Side-chain swaps in a minibinder against KdsD

The binder covered a mostly helical surface of arabinose 5-phosphate isomerase KdsD from Planctomycetia, where exposed leucines lay among charged side chains and short loops. The target sequence may represent one domain of the enzyme. Every structure and binding outcome described here was computed, and none was measured.

Target sequence: MDLREILTTTRIGQLAIKSVPILSPQDSVHFAAAQMRSHSHGSALVCDNDRLVGVFTERDLLRWLADGRSLDDAIAEAMTANPQTVTSGDALMSAIGYLDQGGYRRIPVVNADGAPIGIIDVKTIVHFFVEHFPSAIYNQSPQSKQTTSDREGA

Starting binder, 92 residues: EFPLLVFILLEILEDGYGDSKEIFVEAFEILLEILEERASGSGGEDEKELEEEKKYFESAGRVLEEIKDPEKARKYMEALGIVFELLFKSFF

In silico complex, binder last:
Amino acid sequence: MDLREILTTTRIGQLAIKSVPILSPQDSVHFAAAQMRSHSHGSALVCDNDRLVGVFTERDLLRWLADGRSLDDAIAEAMTANPQTVTSGDALMSAIGYLDQGGYRRIPVVNADGAPIGIIDVKTIVHFFVEHFPSAIYNQSPQSKQTTSDREGA
Amino acid sequence: EFPLLVFILLEILEDGYGDSKEIFVEAFEILLEILEERASGSGGEDEKELEEEKKYFESAGRVLEEIKDPEKARKYMEALGIVFELLFKSFF
């Protein structure tokens, strides 16, 4: 399968979508920071009634702190509301377009009902490409025949 | 580089080390200087991005210095250390 075919036929649901903290809009900024640390991930998804309503990142937290805002405030005040999302059924090329054009580092993934599945980033896409290159490429070199002779030492 | 120095400074950020704002800010500033030196060798985009983030971190440090309530200061230091860890731990 060549690169063009991979980009056009692969669906986002086939990627290793990252599971991240799921928070309520009323959770405090302090709680959100602790949850992101616990998951070793710089993003959290904010959901109300099983629907994604926002995203909160380490950059959002940094800006909140730099503005002198309270850590006890509800995360709904600090989050990015109604973010751009993709679905598990969307093509991989759509995700690449958003990451490239929008300067986004991460994109939330939702199901058809708007419920959160997780987040994907450039590393998610890179890992997918690495895993799907054919191993047959390894043996195209004439060196295989020469190396076999050298390897035997004879 | 001094991997032991970096480790000690990171422990200071994570522990809040005696709840001293001065020690926290000093460790924090040294770590930022180390990151700047590493980024300046890697190219313009990483350097520009770190420079922007450094400005936010410096503003956060000034806010921390103005916090008089010890409990609020501790929470603030904890949150600021978490941000630093999430953004920059992979640089080590």
């Amino acid at each position: 399968m060549d690169l063009r075919e991979i980009l056009t036929t692969t669906r986002i649901g086939q990627l290793a979508i990252k599971s991240v903290p799921i928070l309520s809009p009323q959770d405090s900024v302090h709680f959100a920071a602790a949850q992101m640390r616990s998951h070793s991930h710089g993003s959290a998804l904010v959901c109300d009634n099983d629907r994604l309503v926002g995203v909160f990142t380490e950059r959002d937290l940094l800006r909140w702190l730099a503005d002198g805002r309270s850590l006890d405030d509800a995360i709904a005040e600090a989050m990015t509301a109604n973010p751009q999302t993709v679905t598990s059924g969307d093509a991989l090329m759509s995700a690449i377009g958003y990451l490239d054009q929008g300067g986004y580092r991460r994109i939330p993934v939702v199901n058809a009902d708007g419920a959160p599945i997780g987040i994907i980033d450039v590393k998610t896409i890179v890992h997918f490409f690495v895993e799907h290159f054919p191993s047959a490429i390894y043996n195209q070199s004439p060196q295989s025949k020469q190396t076999t002779s050298d390897r035997e030492g004879a | 580089e001094f991997p032991l120095l970096v480790f000690i400074l990171l422990e200071i950020l994570e522990d809040g080390y005696g709840d001293s704002k001065e020690i926290f800010v000093e460790a924090f500033e040294i770590l930022l200087e180390i990151l700047e030196e590493r980024a300046s060798g890697s190219g313009g985009e990483d350097e520009k991005e770190l420079e922007e983030e450094k400005k936010y971190f410096e503003s956060a440090g000034r806010v921390l210095e103005e916090i008089k309530d010890p409990e609020k200061a501790r929470k603030y230091m904890e949150a600021l250390g978490i941000v630093f860890e999430l953004l920059f731990k992979s640089f080590f």

In the starting model, binder helices 3 and 4 lay across target L61, L62, L65 and A66, with salt bridges to target R37, R59 and R105. Each round changed the current lead, initially this design, and was judged against it.

Round 1. It seemed from the prediction that F57M/E78Y left affinity lower. In helix 3, binder F57 had rested on target L62, while E78 in helix 4 only grazed target H30. The variant could not be placed reliably, so its contacts were unknown. Replacing a rigid ring with flexible methionine may have loosened the fit, but the tyrosine could also have been responsible.

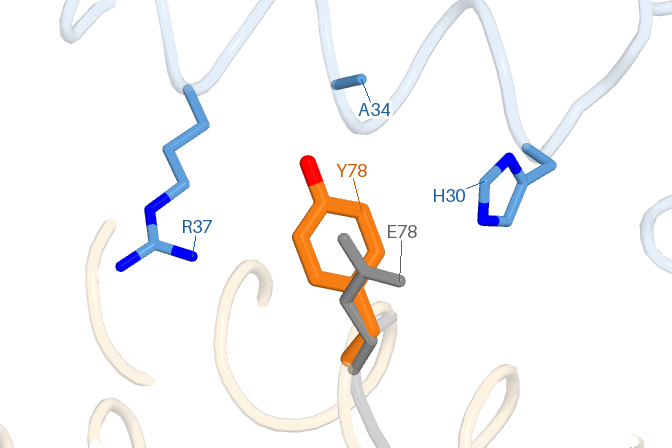
E78Y near target H30, A34 and R37, with the old side chain gray, the new one orange and target residues blue. Dashes in these pictures mark polar contacts in a single prediction; the discussion ignores those that don't recur across predictions.

Round 2. With F57Y/A60I installed, the design was predicted to be an inferior binder. Binder F57 and A60, both in helix 3, had met target L62 and L65 respectively. Again no dependable bound arrangement emerged. An added hydroxyl or a branched side chain replacing a methyl could have fitted poorly against these leucines.

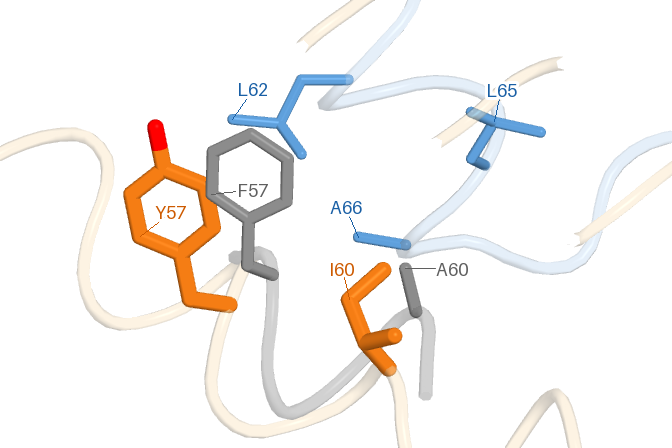
A60I and F57Y beside target L62, L65 and A66.

Round 3. The sequence containing Y56N/K75S/Y76F was modelled as binding about as tightly as the current lead, and was not kept. In helix 3, N56 still met target L62 and A66 but lacked the tyrosine's reach to R63. In helix 4, S75 skimmed target L71 as lysine had. Binder F76 stayed against target L65 but, without a hydroxyl, lost the hydrogen bond to its backbone. Neither lost contact appeared essential.

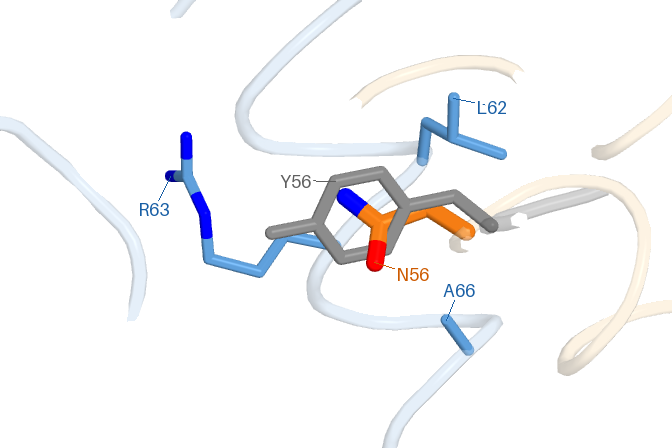
Y56N with target L62, R63 and A66.

Round 4. With E49A/L86M, the binder was expected to hold the target about as firmly, and the lead stood. Alanine at 49 in helix 3 gave up salt bridges to target R59 and R105. Methionine at 86 in helix 4 kept contact with target H41, G42 and E58 but not M36. The acid at 49 looked dispensable, perhaps because exposed ion pairs gain little in competition with water.

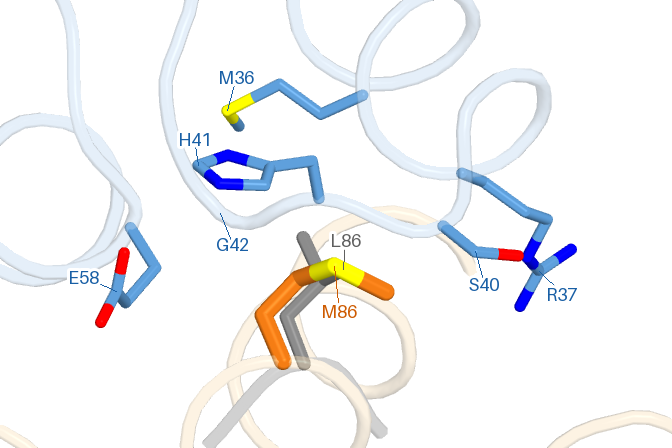
L86M among target M36, R37, S40, H41, G42 and E58.

Round 5. The predicted outcome of L80I for engagement of the target was little change, and it was not adopted. This helix 4 residue drew back from target L65, while binder Y76 gained contact with target L71 and a hydrogen bond to the backbone of R69. These shifts may have cancelled out.

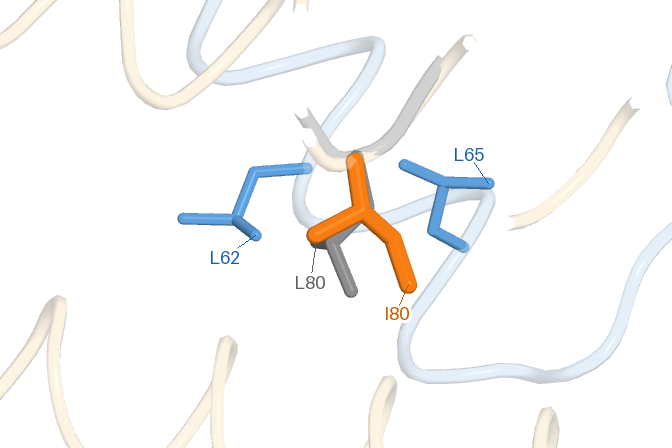
L80I next to target L62 and L65.

Round 6. Y76I/V83Y/L86N appeared to leave predicted affinity far lower. All three lay in helix 4, where Y76 had met target L65, V83 had covered target L61 and L62, and L86 had sat against target M36, H41, G42 and E58. The variant had no trustworthy placement. Losing a ring, crowding the leucines or burying a polar amide could each have contributed.

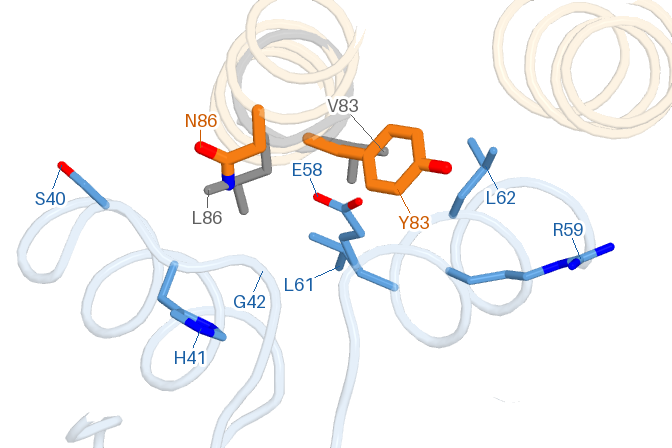
L86N and V83Y with target S40, H41, G42, E58, R59, L61 and L62.

Round 7. With E53D installed, the design was predicted to be a superior binder, and it became the current lead. Both acids formed a salt bridge from helix 3 to target R59, so the partner did not explain the gain. Aspartate is one methylene shorter and may have held the charge in place with less flexibility to lose.

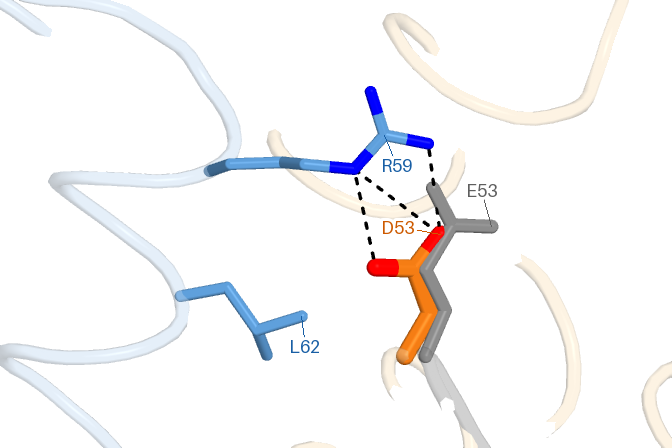
E53D beside target R59 and L62.

Round 8. The sequence containing E49Q/L87N was computed to bind more loosely. Binder E49, which in this lead paired only with target R105, became a neutral amide lying against target R59. In helix 4, L87 had covered target E58 and R59, whereas asparagine reached only E58. Since losing the charge at 49 had been tolerated in round 4, the missing leucine was the likelier cause.

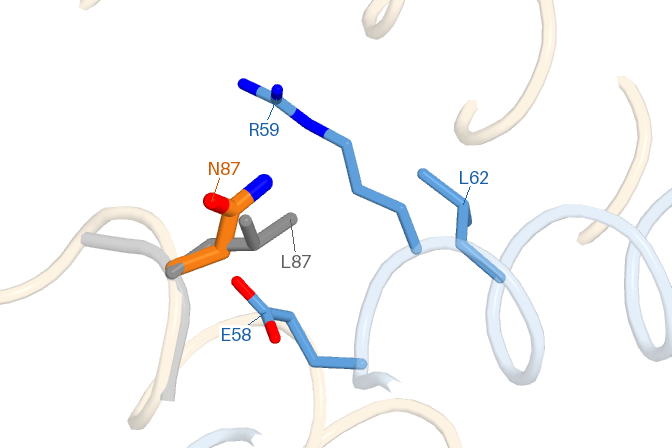
L87N near target E58, R59 and L62.

Round 9. With E14D/E85Q/L87N, the modelled binder held the target far less firmly. In helix 1, D14 formed a salt bridge with target R37, which glutamate had only approached, while Q85 in helix 4 reduced its own bridge with R37 to a hydrogen bond. Binder N87 made no lasting contact, and L86 lost target G42. The new ion pair apparently could not offset a loosening of this end of helix 4.

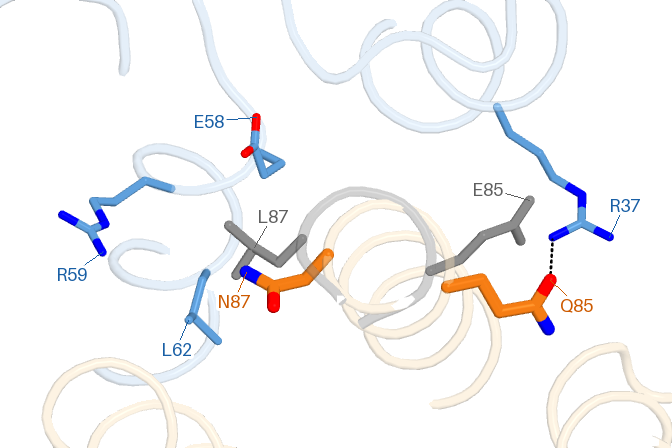
L87N and E85Q with target R37, E58, R59 and L62.

Round 10. The computed outcome of E49Q/K75R was an improvement, and both swaps entered the current lead. Binder Q49 again traded the bridge to target R105 for contact with R59. Binder K75 had only brushed target L71, but arginine, with its broad charged group, formed a salt bridge to target D72. That bridge was a plausible source of the gain, though neither swap was tested alone.

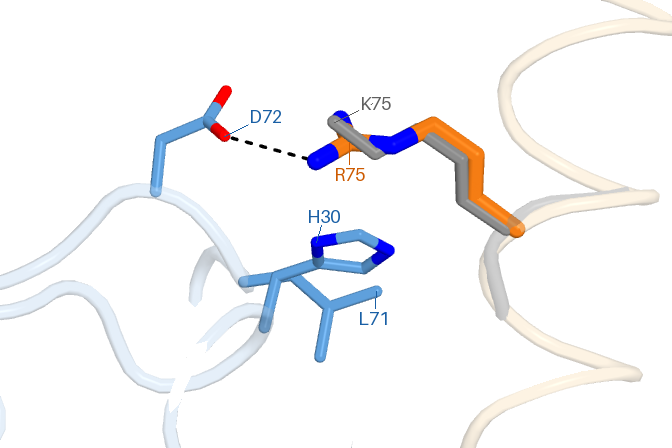
K75R with target H30, L71 and D72.

Round 11. It seemed that E14D/V83I/L86E left predicted affinity much lower. Binder E14 had been marginal at target R37, V83 had met target L61 and L62, and L86 had nestled among target M36, S40, H41, G42 and E58. No reliable complex was obtained. An acid at 86 may have been repelled by target E58, and the larger residue at 83 may have been crowded.

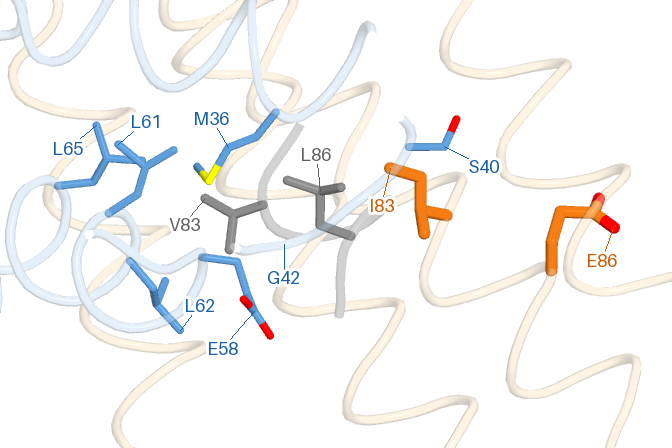
L86E and V83I, with the variant laid onto the earlier design's pose, near target M36, S40, G42, E58, L61, L62 and L65.

Round 12. With S90L installed, the design was expected to be an inferior binder. Serine in helix 4 had lightly touched target K123, and leucine added only glancing contacts with target E58, R59 and R106. Elsewhere, binder D46 gained a bridge to target R105 and D53 lay closer against target R59. Even so, a greasy side chain among charges probably hindered their hydration without fitting snugly.

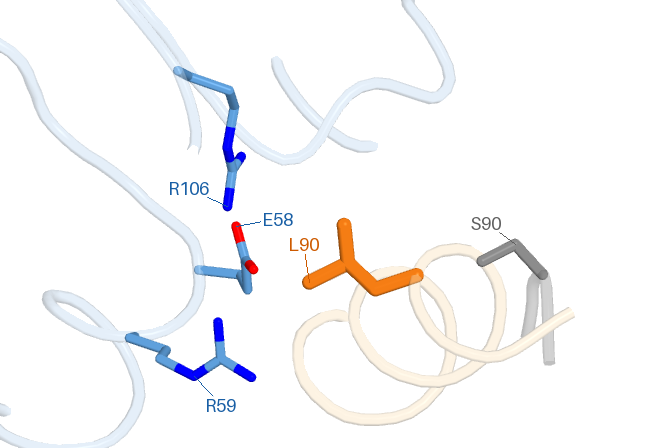
S90L by target E58, R59 and R106, with the old binder laid onto the new pose.

Round 13. The sequence containing F2L was predicted to bind with essentially unchanged tightness and was set aside. Neither residue at this loop position made persistent contact with the target, consistent with the neutral result.

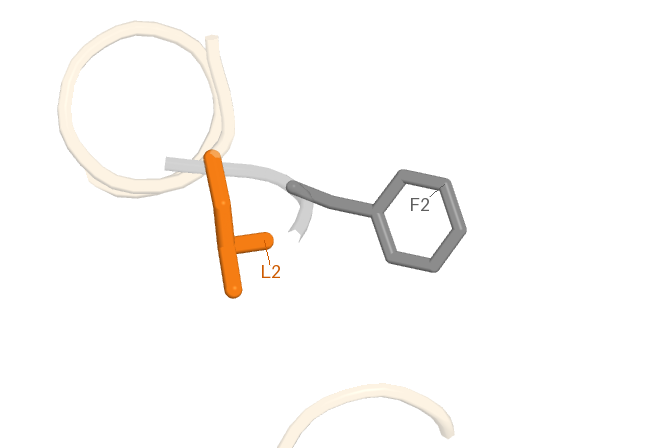
F2L, with no target residue close enough to be drawn.

Round 14. With L86F/S90L, the binder was modelled as holding the target less firmly. Binder F86 kept the leucine's partners and added target R37, and D53 again lay against target R59. Binder L90 merely skirted target E58, R59 and R105. Because S90L had been unfavorable alone, the loss could not be assigned to phenylalanine.

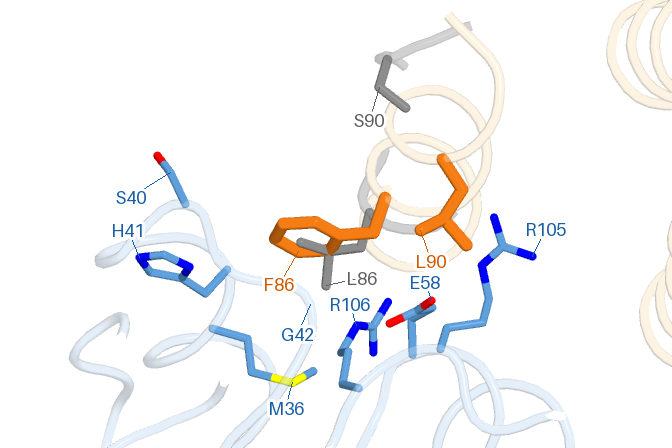
L86F and S90L with target M36, S40, H41, G42, E58, R105 and R106.

Round 15. The predicted outcome of F57Y/V63I/L86F was a large loss. In helix 3, Y57 largely withdrew from target L62, while I63 added target A66 to valine's contact with G68. Binder F86 again reached target R37. Tyrosine at 57 was a suspect, as in round 2, but the extra bulk at 63 or 86 could also have disturbed the fit.

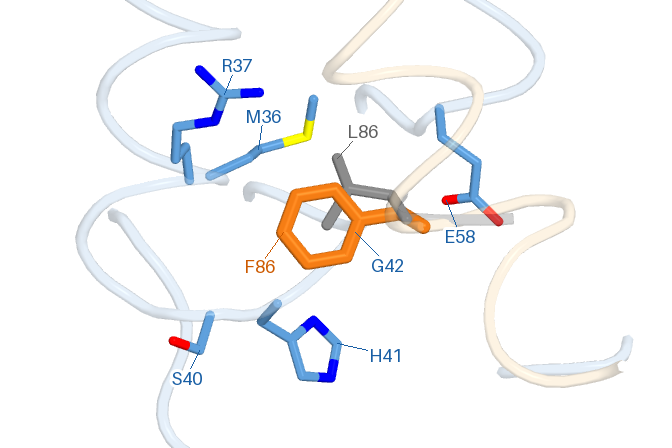
L86F among target M36, R37, S40, H41, G42 and E58.

Round 16. V83A/L86F/L87I appeared to leave predicted affinity higher, and all three were carried forward. Binder A83 still met target L61 and L62, F86 added target R37, and I87 added target L62 to E58 and R59. Binder E78 took over the bridge to target R37 from E85, I82 gained target L61, and S90 hydrogen-bonded to target R59. The smaller residue at 83 may have let helix 4 settle with the ring in place, but no swap could be credited separately.

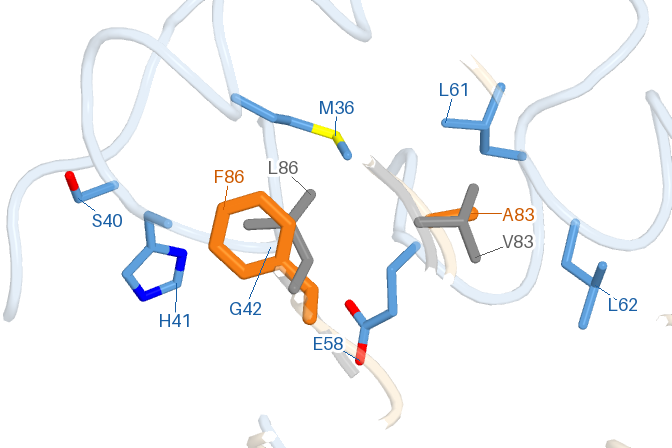
L86F and V83A with target M36, S40, H41, G42, E58, L61 and L62.

Round 17. With D46L/Y56N installed, the design was predicted to be a roughly equivalent binder, and the lead was retained. In helix 3, leucine at 46 lost a faint contact with target R105. Binder N56 kept target L62 and A66 but not R63, as in round 3, again suggesting that the ring was dispensable.

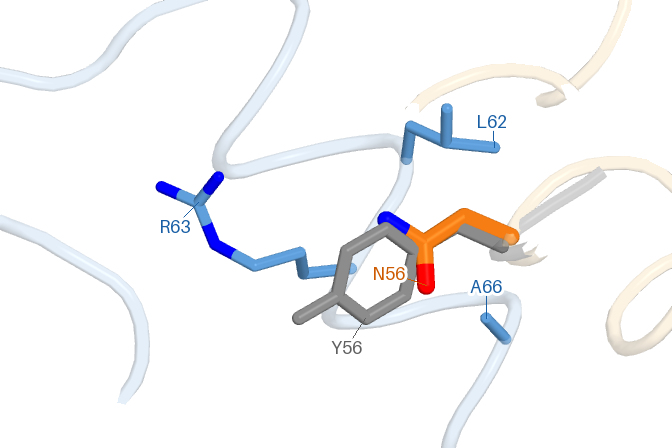
Y56N alongside target L62, R63 and A66.

The best design came from round 16 and carried E49Q/E53D/K75R/V83A/L86F/L87I. Its interface was modelled with confidence, and its predicted binding was far better than that of the start.

Final binder: EFPLLVFILLEILEDGYGDSKEIFVEAFEILLEILEERASGSGGEDEKQLEEDKKYFESAGRVLEEIKDPEKARRYMEALGIAFEFIFKSFF

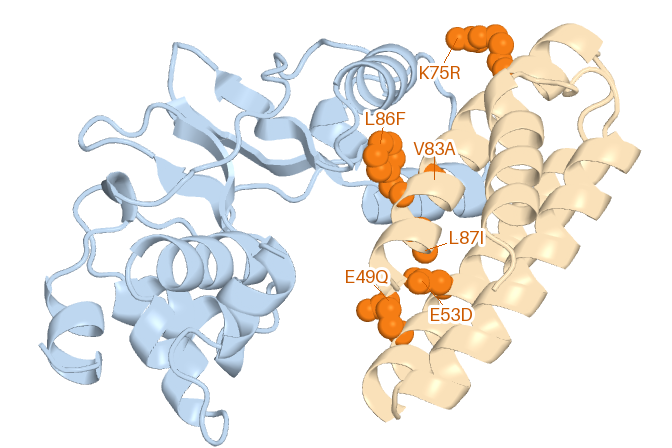
The final complex, with the target pale blue, the binder pale orange and side chains that differ from the start as orange spheres.

The predictions favored nonpolar cover for target L61, L62 and L65, supplied by binder F57, Y76, A79, L80, I82, A83 and I87. A small residue at 83 worked together with phenylalanine at 86, which lay against target M36, R37, the S40–G42 loop and E58. Around this core they favored aspartate at 53 for target R59, arginine at 75 for target D72 (introduced with Q49), an acid within reach of target R37, and serine at 90. Binder positions 2, 46, 49 and 56 appeared tolerant. Leucine at 90 was disfavored on its own. Replacing F57, enlarging 60, 63 or 83, or putting polar residues at 86 or 87 also accompanied predicted losses, though always alongside other swaps.